Binder design against the septation protein SpoVG

This site on SpoVG, a putative bacterial septation protein, mixes strands and loops in which charged side chains lie among nonpolar patches and exposed backbone. A binder has to cover that surface while giving its polar groups partners in place of water. Every structure and effect on binding described here comes from computation, not experiment.

Target sequence: MEITEIRIHLRNEERLKAFATVTFDNTFVVHNMKIVNGNKGLIVCMPSRKIKDGTYKDIAHPITNEFRSKLENAVIKEYEKALKEQGSSAAAQKK

Starting design, a helical minibinder of 84 residues: NDLRAFFRQNGPFSQQAINQMQHIMVDVANEFDRQGLSSRREFRRIARRRMRRLFRQMGVRNYSERALRRMIDFAYDFFGFDDQ

Structure prediction before any mutation:
Amino acid sequence: MEITEIRIHLRNEERLKAFATVTFDNTFVVHNMKIVNGNKGLIVCMPSRKIKDGTYKDIAHPITNEFRSKLENAVIKEYEKALKEQGSSAAAQKK
Amino acid sequence: NDLRAFFRQNGPFSQQAINQMQHIMVDVANEFDRQGLSSRREFRRIARRRMRRLFRQMGVRNYSERALRRMIDFAYDFFGFDDQ
Repeated sequence: MEITEIRIHLRNEERLKAFATVTFDNTFVVHNMKIVNGNKGLIVCMPSRKIKDGTYKDIAHPITNEFRSKLENAVIKEYEKALKEQGSSAAAQKK
Repeated sequence: NDLRAFFRQNGPFSQQAINQMQHIMVDVANEFDRQGLSSRREFRRIARRRMRRLFRQMGVRNYSERALRRMIDFAYDFFGFDDQ
């Protein structure tokens, strides 16, 4: 199972940094993953729905630790790339 | 991530439980940011209440109050709050 595309939608809030959309094997897409700033590291949250008594139901999620790490690392790398590109673009356009 | 890794060290928890625990800590951190709060005591109180509720709802019985306290304190520090 391969991660074939990651699209980052920057929010640039203090905690909520971005949303991510991830395509697997060019055939299956997962929307609304979140990148959250933990100050001592970034957290990747799976898309989820809040249900009874304030608990969450992950709509889609890895079922192995190995794949979860692979997915989270790939999303974070793409986020950092997008952030770097935003900084360059923003400097060129805002004046 | 380091938060999930620390949770794994403090119990056997299912991946589902760890997912929920992460959601709780992110929620509490967001609430603190919105309200300008940074008290460790308040973070502990709120996080403990929500974590215990989660554990009851999931039928998680394999934790100690000491382990719970350690996980909450780790999250507080992980999110970079300062109790000054």

Each mutant is built on and compared with the template, the best design so far, which is initially the starting design.

F78Y, in the binder's fourth helix, is expected to hurt. The phenylalanine rests against target G38, K40, G41 and I43, and its backbone hydrogen-bonds to that of K40. Tyrosine adds only a hydroxyl, but the mutant cannot be placed reliably on the target, so the cause is unclear.

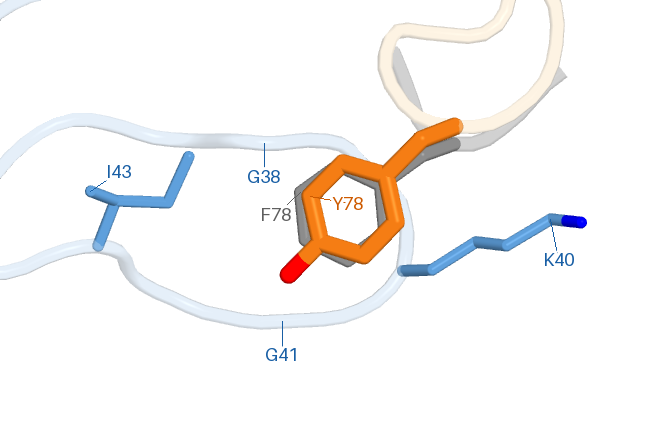
F78Y is shown near target G38, K40, G41 and I43, with the old side chain gray, the new one orange and target residues blue. In every panel, a dashed line is a polar contact in that particular model; the text goes by what most predictions agree on, which may be fewer bonds.

R4M, in the first helix, brings a large predicted loss. The arginine lies against target R68, so methionine removes a close pairing of positive charges. That should be favorable in itself, and with no dependable model of the mutant complex, the contacts leave the loss unexplained.

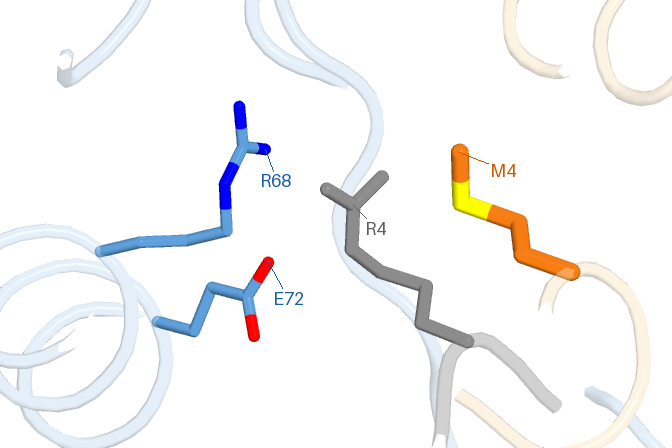
R4M is shown with target R68 and E72.

Q15M, in the second helix, gives a predicted gain and enters the template. Glutamine hydrogen-bonds to the backbone of target I63, whereas methionine lies against target I63, T64 and R68. The flexible nonpolar chain probably covers enough surface to outweigh the lost bond.

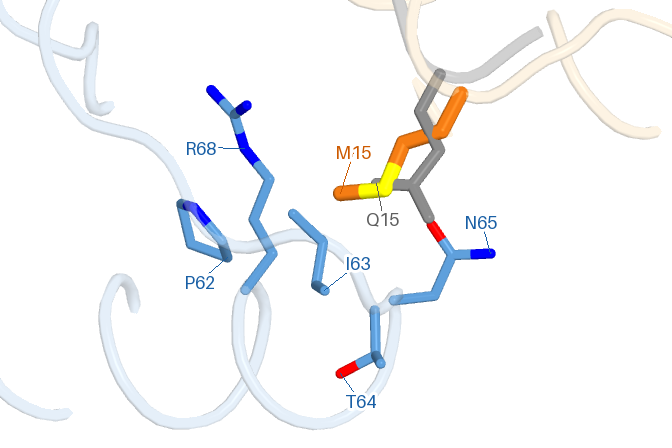
Q15M is shown with target I63, T64 and R68.

F78E is expected to hurt badly. The ring that covers target G38, K40, G41 and I43 is gone, and no reliable bound arrangement emerges. A carboxylate is costly to strip of water and probably suits this glycine and isoleucine surface poorly, despite the nearby lysine.

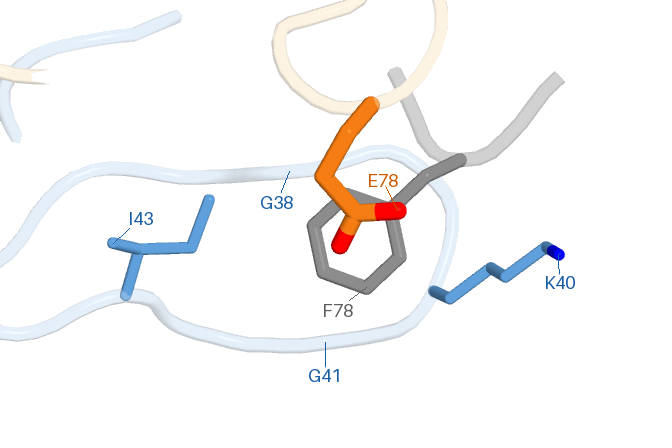
F78E is shown with target G38, K40, G41 and I43.

F78Y, now on the template carrying M15, is again a predicted loss. Tyrosine keeps the phenylalanine's contacts and adds a hydrogen bond to the backbone of target G41, while binder Q57 loses its bond to the backbone of target D53. Accommodating the hydroxyl may shift the binder at a cost elsewhere.

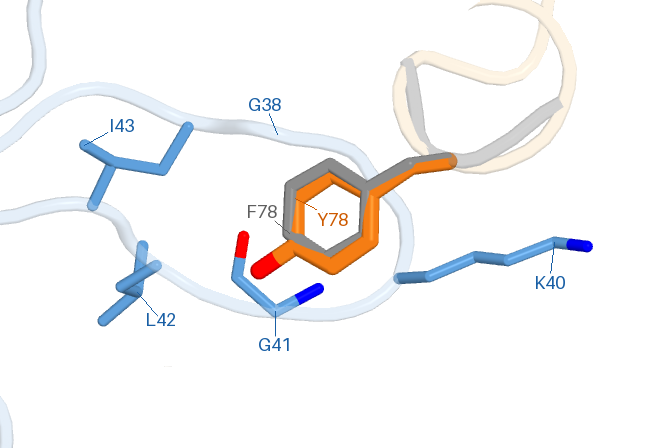
F78Y is shown with target G38, K40, G41, L42 and I43.

H23R+D77Q, in the second and fourth helices, is expected to hurt. Like histidine, arginine touches target Y56, but it turns the hydrogen bond with target D58 into a salt bridge and bonds to the backbone of target M46. Binder V26 also meets target C45. However, binder Q20 lets go of target Y56, and binder D27 loses a salt bridge to target K50, which may outweigh the additions. Binder position 77 only grazes target K40 either way, though its effect is not isolated.

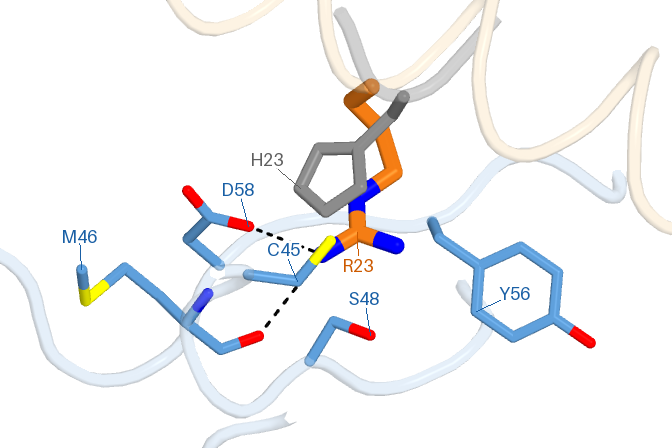
H23R is shown with target M46, Y56 and D58.

For R8H+Q57E, in the first and third helices, the prediction is a loss. Binder position 8 stays at the fringe of target N65. At position 57, glutamate trades glutamine's packing and hydrogen bond with target D53 for a salt bridge to target K52. An acid may be unwelcome beside that aspartate, but either change could be responsible.

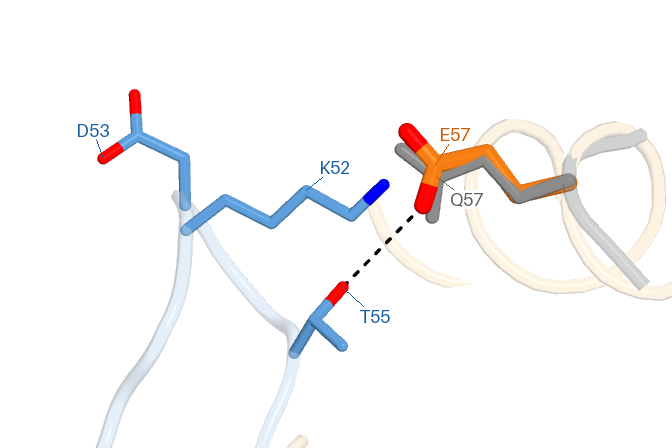
Q57E is shown with target K52, D53 and T55.

Q20N, in the second helix, is expected to help and is carried forward. Both amides lie against target Y56 and hydrogen-bond to its backbone. With the shorter one, binder L54 reaches target T55 and binder R50 bonds to Y56, although R50 also nears the positive target K50 and binder M15 leaves target R68. Removing a methylene may draw the third helix closer.

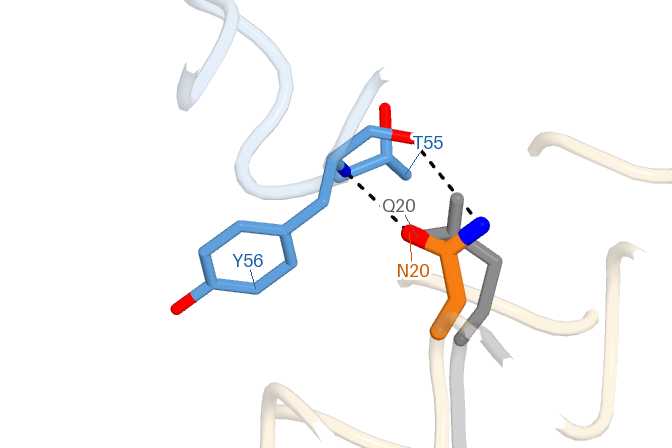
Q20N is shown with target T55 and Y56.

H23N+F78Y produces a large predicted loss. Asparagine preserves histidine's contacts with target Y56 and D58, and new contacts form around target G54 to Y56. Tyrosine, however, loses target G41 and the backbone bond to target K40, while binder F79 loses its backbone bond to target G38. This fits the earlier F78Y results, without clearing H23N.

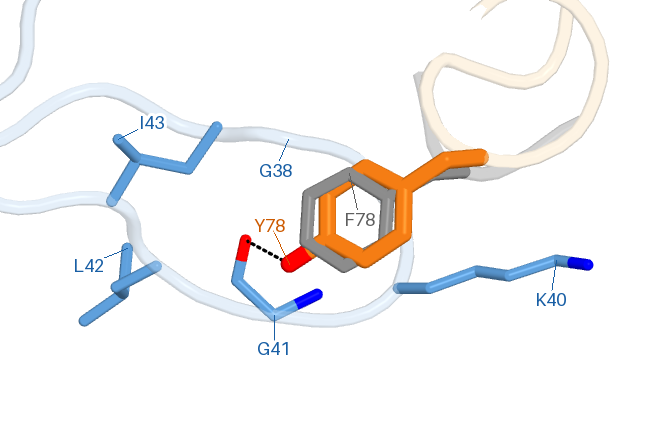
F78Y is shown with target G38, K40, G41 and I43.

L54A+D82H yields a predicted gain, and both changes join the template. In the third helix, leucine presses on target T55, whereas alanine only brushes target G54 and T55. Hydrogen bonds appear from binder N19 to target D58 and from binder R53 to the backbone of target K52, while target Y56 loses packing from binder D27 and its bond with binder R50. The smaller residue may let the helices settle differently. Binder loop position 82 has no lasting contact before or after, but the credit cannot be divided.

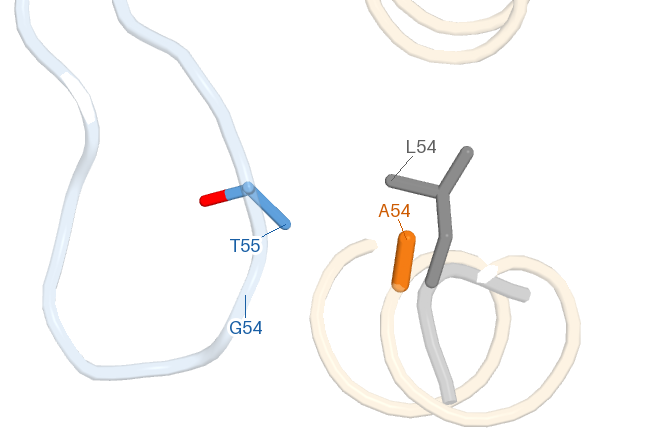
L54A is shown with target G54 and T55.

Q57R is predicted to be neutral and is not kept. Arginine retains glutamine's contact with target D53 and adds target T55, and binder D27 again lies against target Y56. The extra contact brings no evident benefit.

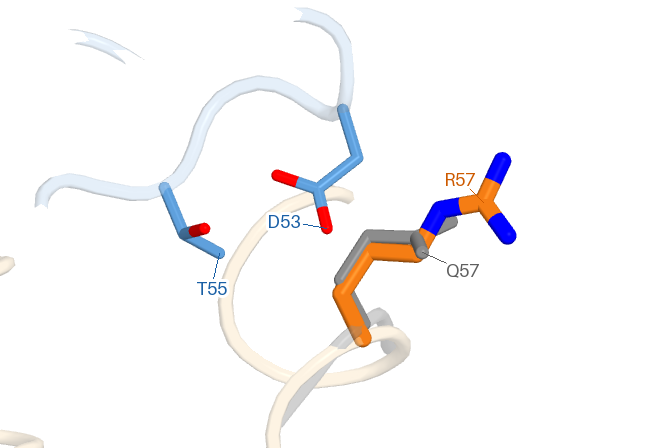
Q57R is shown with target D53 and T55.

F79I, in the fourth helix, leaves predicted binding about the same, so the template stands. Isoleucine gives up the ring's packing against target R15, G38 and I43, keeps the backbone bond to R15, and moves another from G38 to target N39. New backbone bonds from binder F78 to target N39 and from binder G80 to target R15 may compensate.

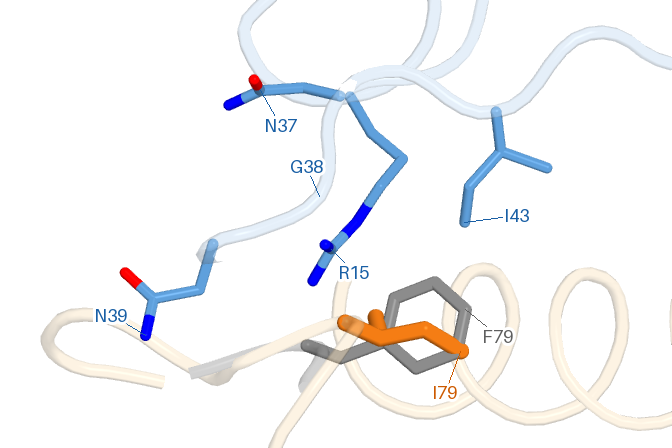
F79I is shown with target R15, G38, N39 and I43.

N30I, in the second helix, is expected to help and becomes part of the template. Asparagine hardly reaches target R15, but isoleucine nestles against target L16 and K34, plausibly matching the leucine and the hydrocarbon stretch of the lysine. Binder N1, H23 and V26 gain contact with target I43, S48 and C45, respectively. Meanwhile binder R4 leaves target R68 and binder M15 leaves target I63 and T64, suggesting that the whole binder shifts.

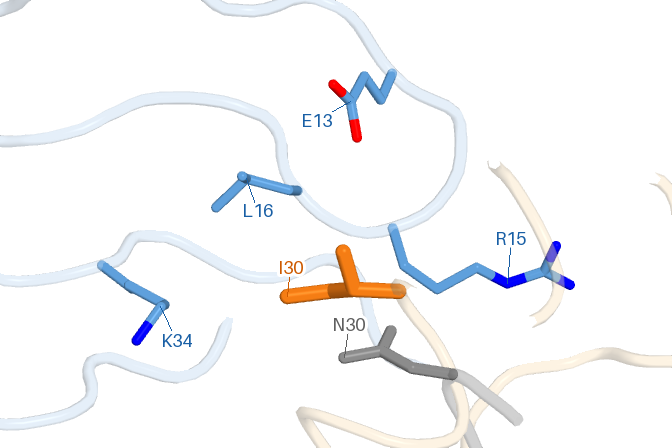
N30I is shown with target R15, L16 and K34.

N20Y+R53M carries a large predicted loss. Tyrosine keeps asparagine's hold on target Y56 but touches target K57 instead of T55. In the third helix, methionine still meets target D53, yet loses target G54 and arginine's hydrogen bonds to the backbone of target K52 and D53. Both the missing donors and the bulk at binder position 20 are plausible causes.

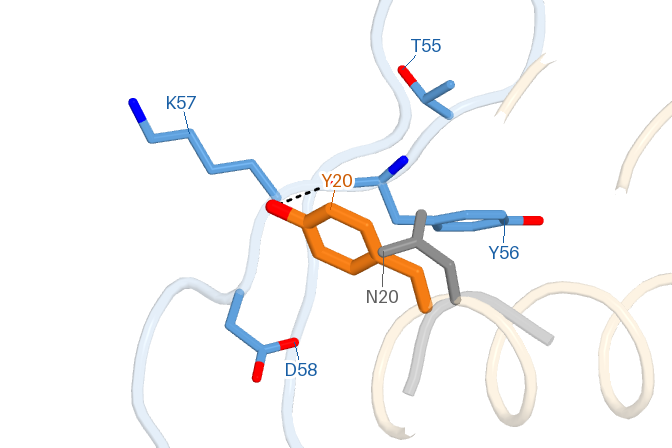
N20Y is shown with target T55, Y56 and K57.

D2Y, in the first helix, makes little predicted difference and is left out. Aspartate scarcely reaches target K40, while tyrosine lies against it. This contact may be too peripheral to matter.

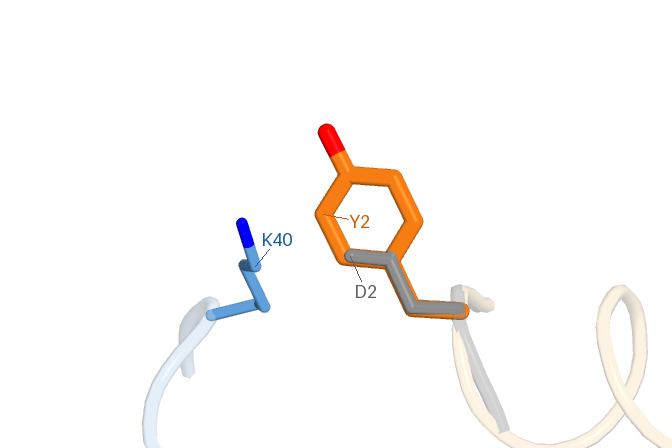
D2Y is shown with target K40.

I24W, in the second helix, is expected to hurt greatly. Tryptophan retains isoleucine's contact with target Y56 and also touches target G54, bonding to its backbone. Binder D27 gains a salt bridge to target K34, but binder I30 loses that lysine, and binder D33 and R53 lose bonds to the backbone of target R15 and K52, respectively. D33 also moves near the negative target E13. The large ring probably levers the helix out of place.

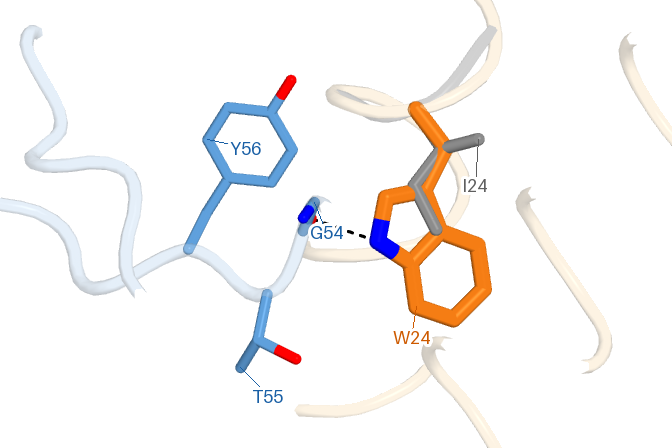
I24W is shown with target G54, T55 and Y56.

V26Y+R34M, both in the second helix, gives a large predicted loss. In the template, valine sits against target C45, and arginine forms a salt bridge with target E13 despite nearby target R11. The mutant has no trustworthy placement, so crowding by tyrosine and loss of the charge pair are only possible explanations.

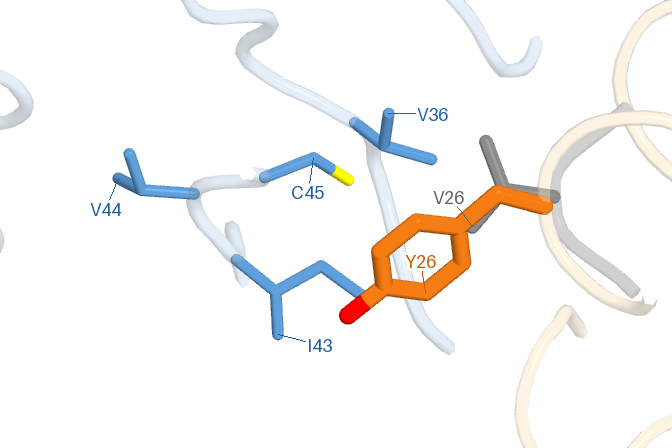
V26Y is shown with target V36, I43, V44 and C45.

The best design carries Q15M+Q20N+N30I+L54A+D82H, with a large predicted gain over the start and a confidently modelled interface.

Final sequence: NDLRAFFRQNGPFSMQAINNMQHIMVDVAIEFDRQGLSSRREFRRIARRRMRRAFRQMGVRNYSERALRRMIDFAYDFFGFHDQ

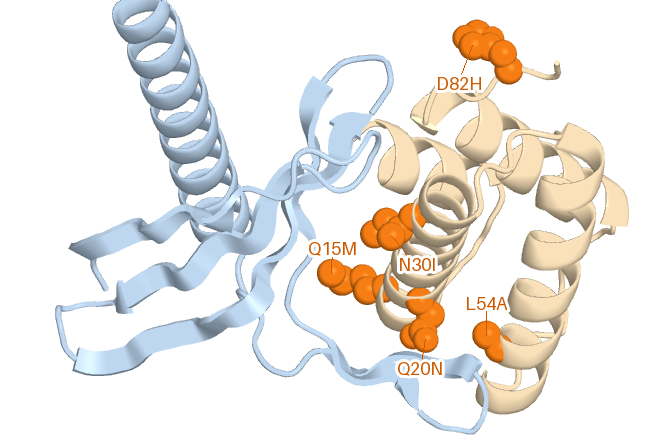
The final complex is shown with the target pale blue, the binder pale orange and side chains that differ from the start as orange spheres.

The predictions favor an interface centered on the binder's second helix, with compact side chains. Binder N20, H23, I24 and D27 surround target Y56, while binder N19 and H23 hydrogen-bond to target D58, and a short amide is preferred at position 20. Branched nonpolar residues suit binder positions 26 and 30, facing target C45, L16 and K34. Beyond them, binder D33 and R34 pair with the opposite charges of target R15 and E13.

On the flanks, the favored design has arginine at binder position 53 bonding to target backbone, alanine beside it, and phenylalanine at 78 over target G38 and I43. Binder position 79 tolerates isoleucine and 57 tolerates arginine. Methionine at 15 is a predicted gain when introduced, although its contacts do not persist.

The predictions argue against a hydroxyl or acid at binder position 78, tryptophan at 24 and methionine at 4. Less certainly, because the changes come paired, they disfavor larger residues at 20, 23 and 26 and an acid at 57. An added hydrogen bond or salt bridge is not expected to help reliably when it displaces contacts elsewhere.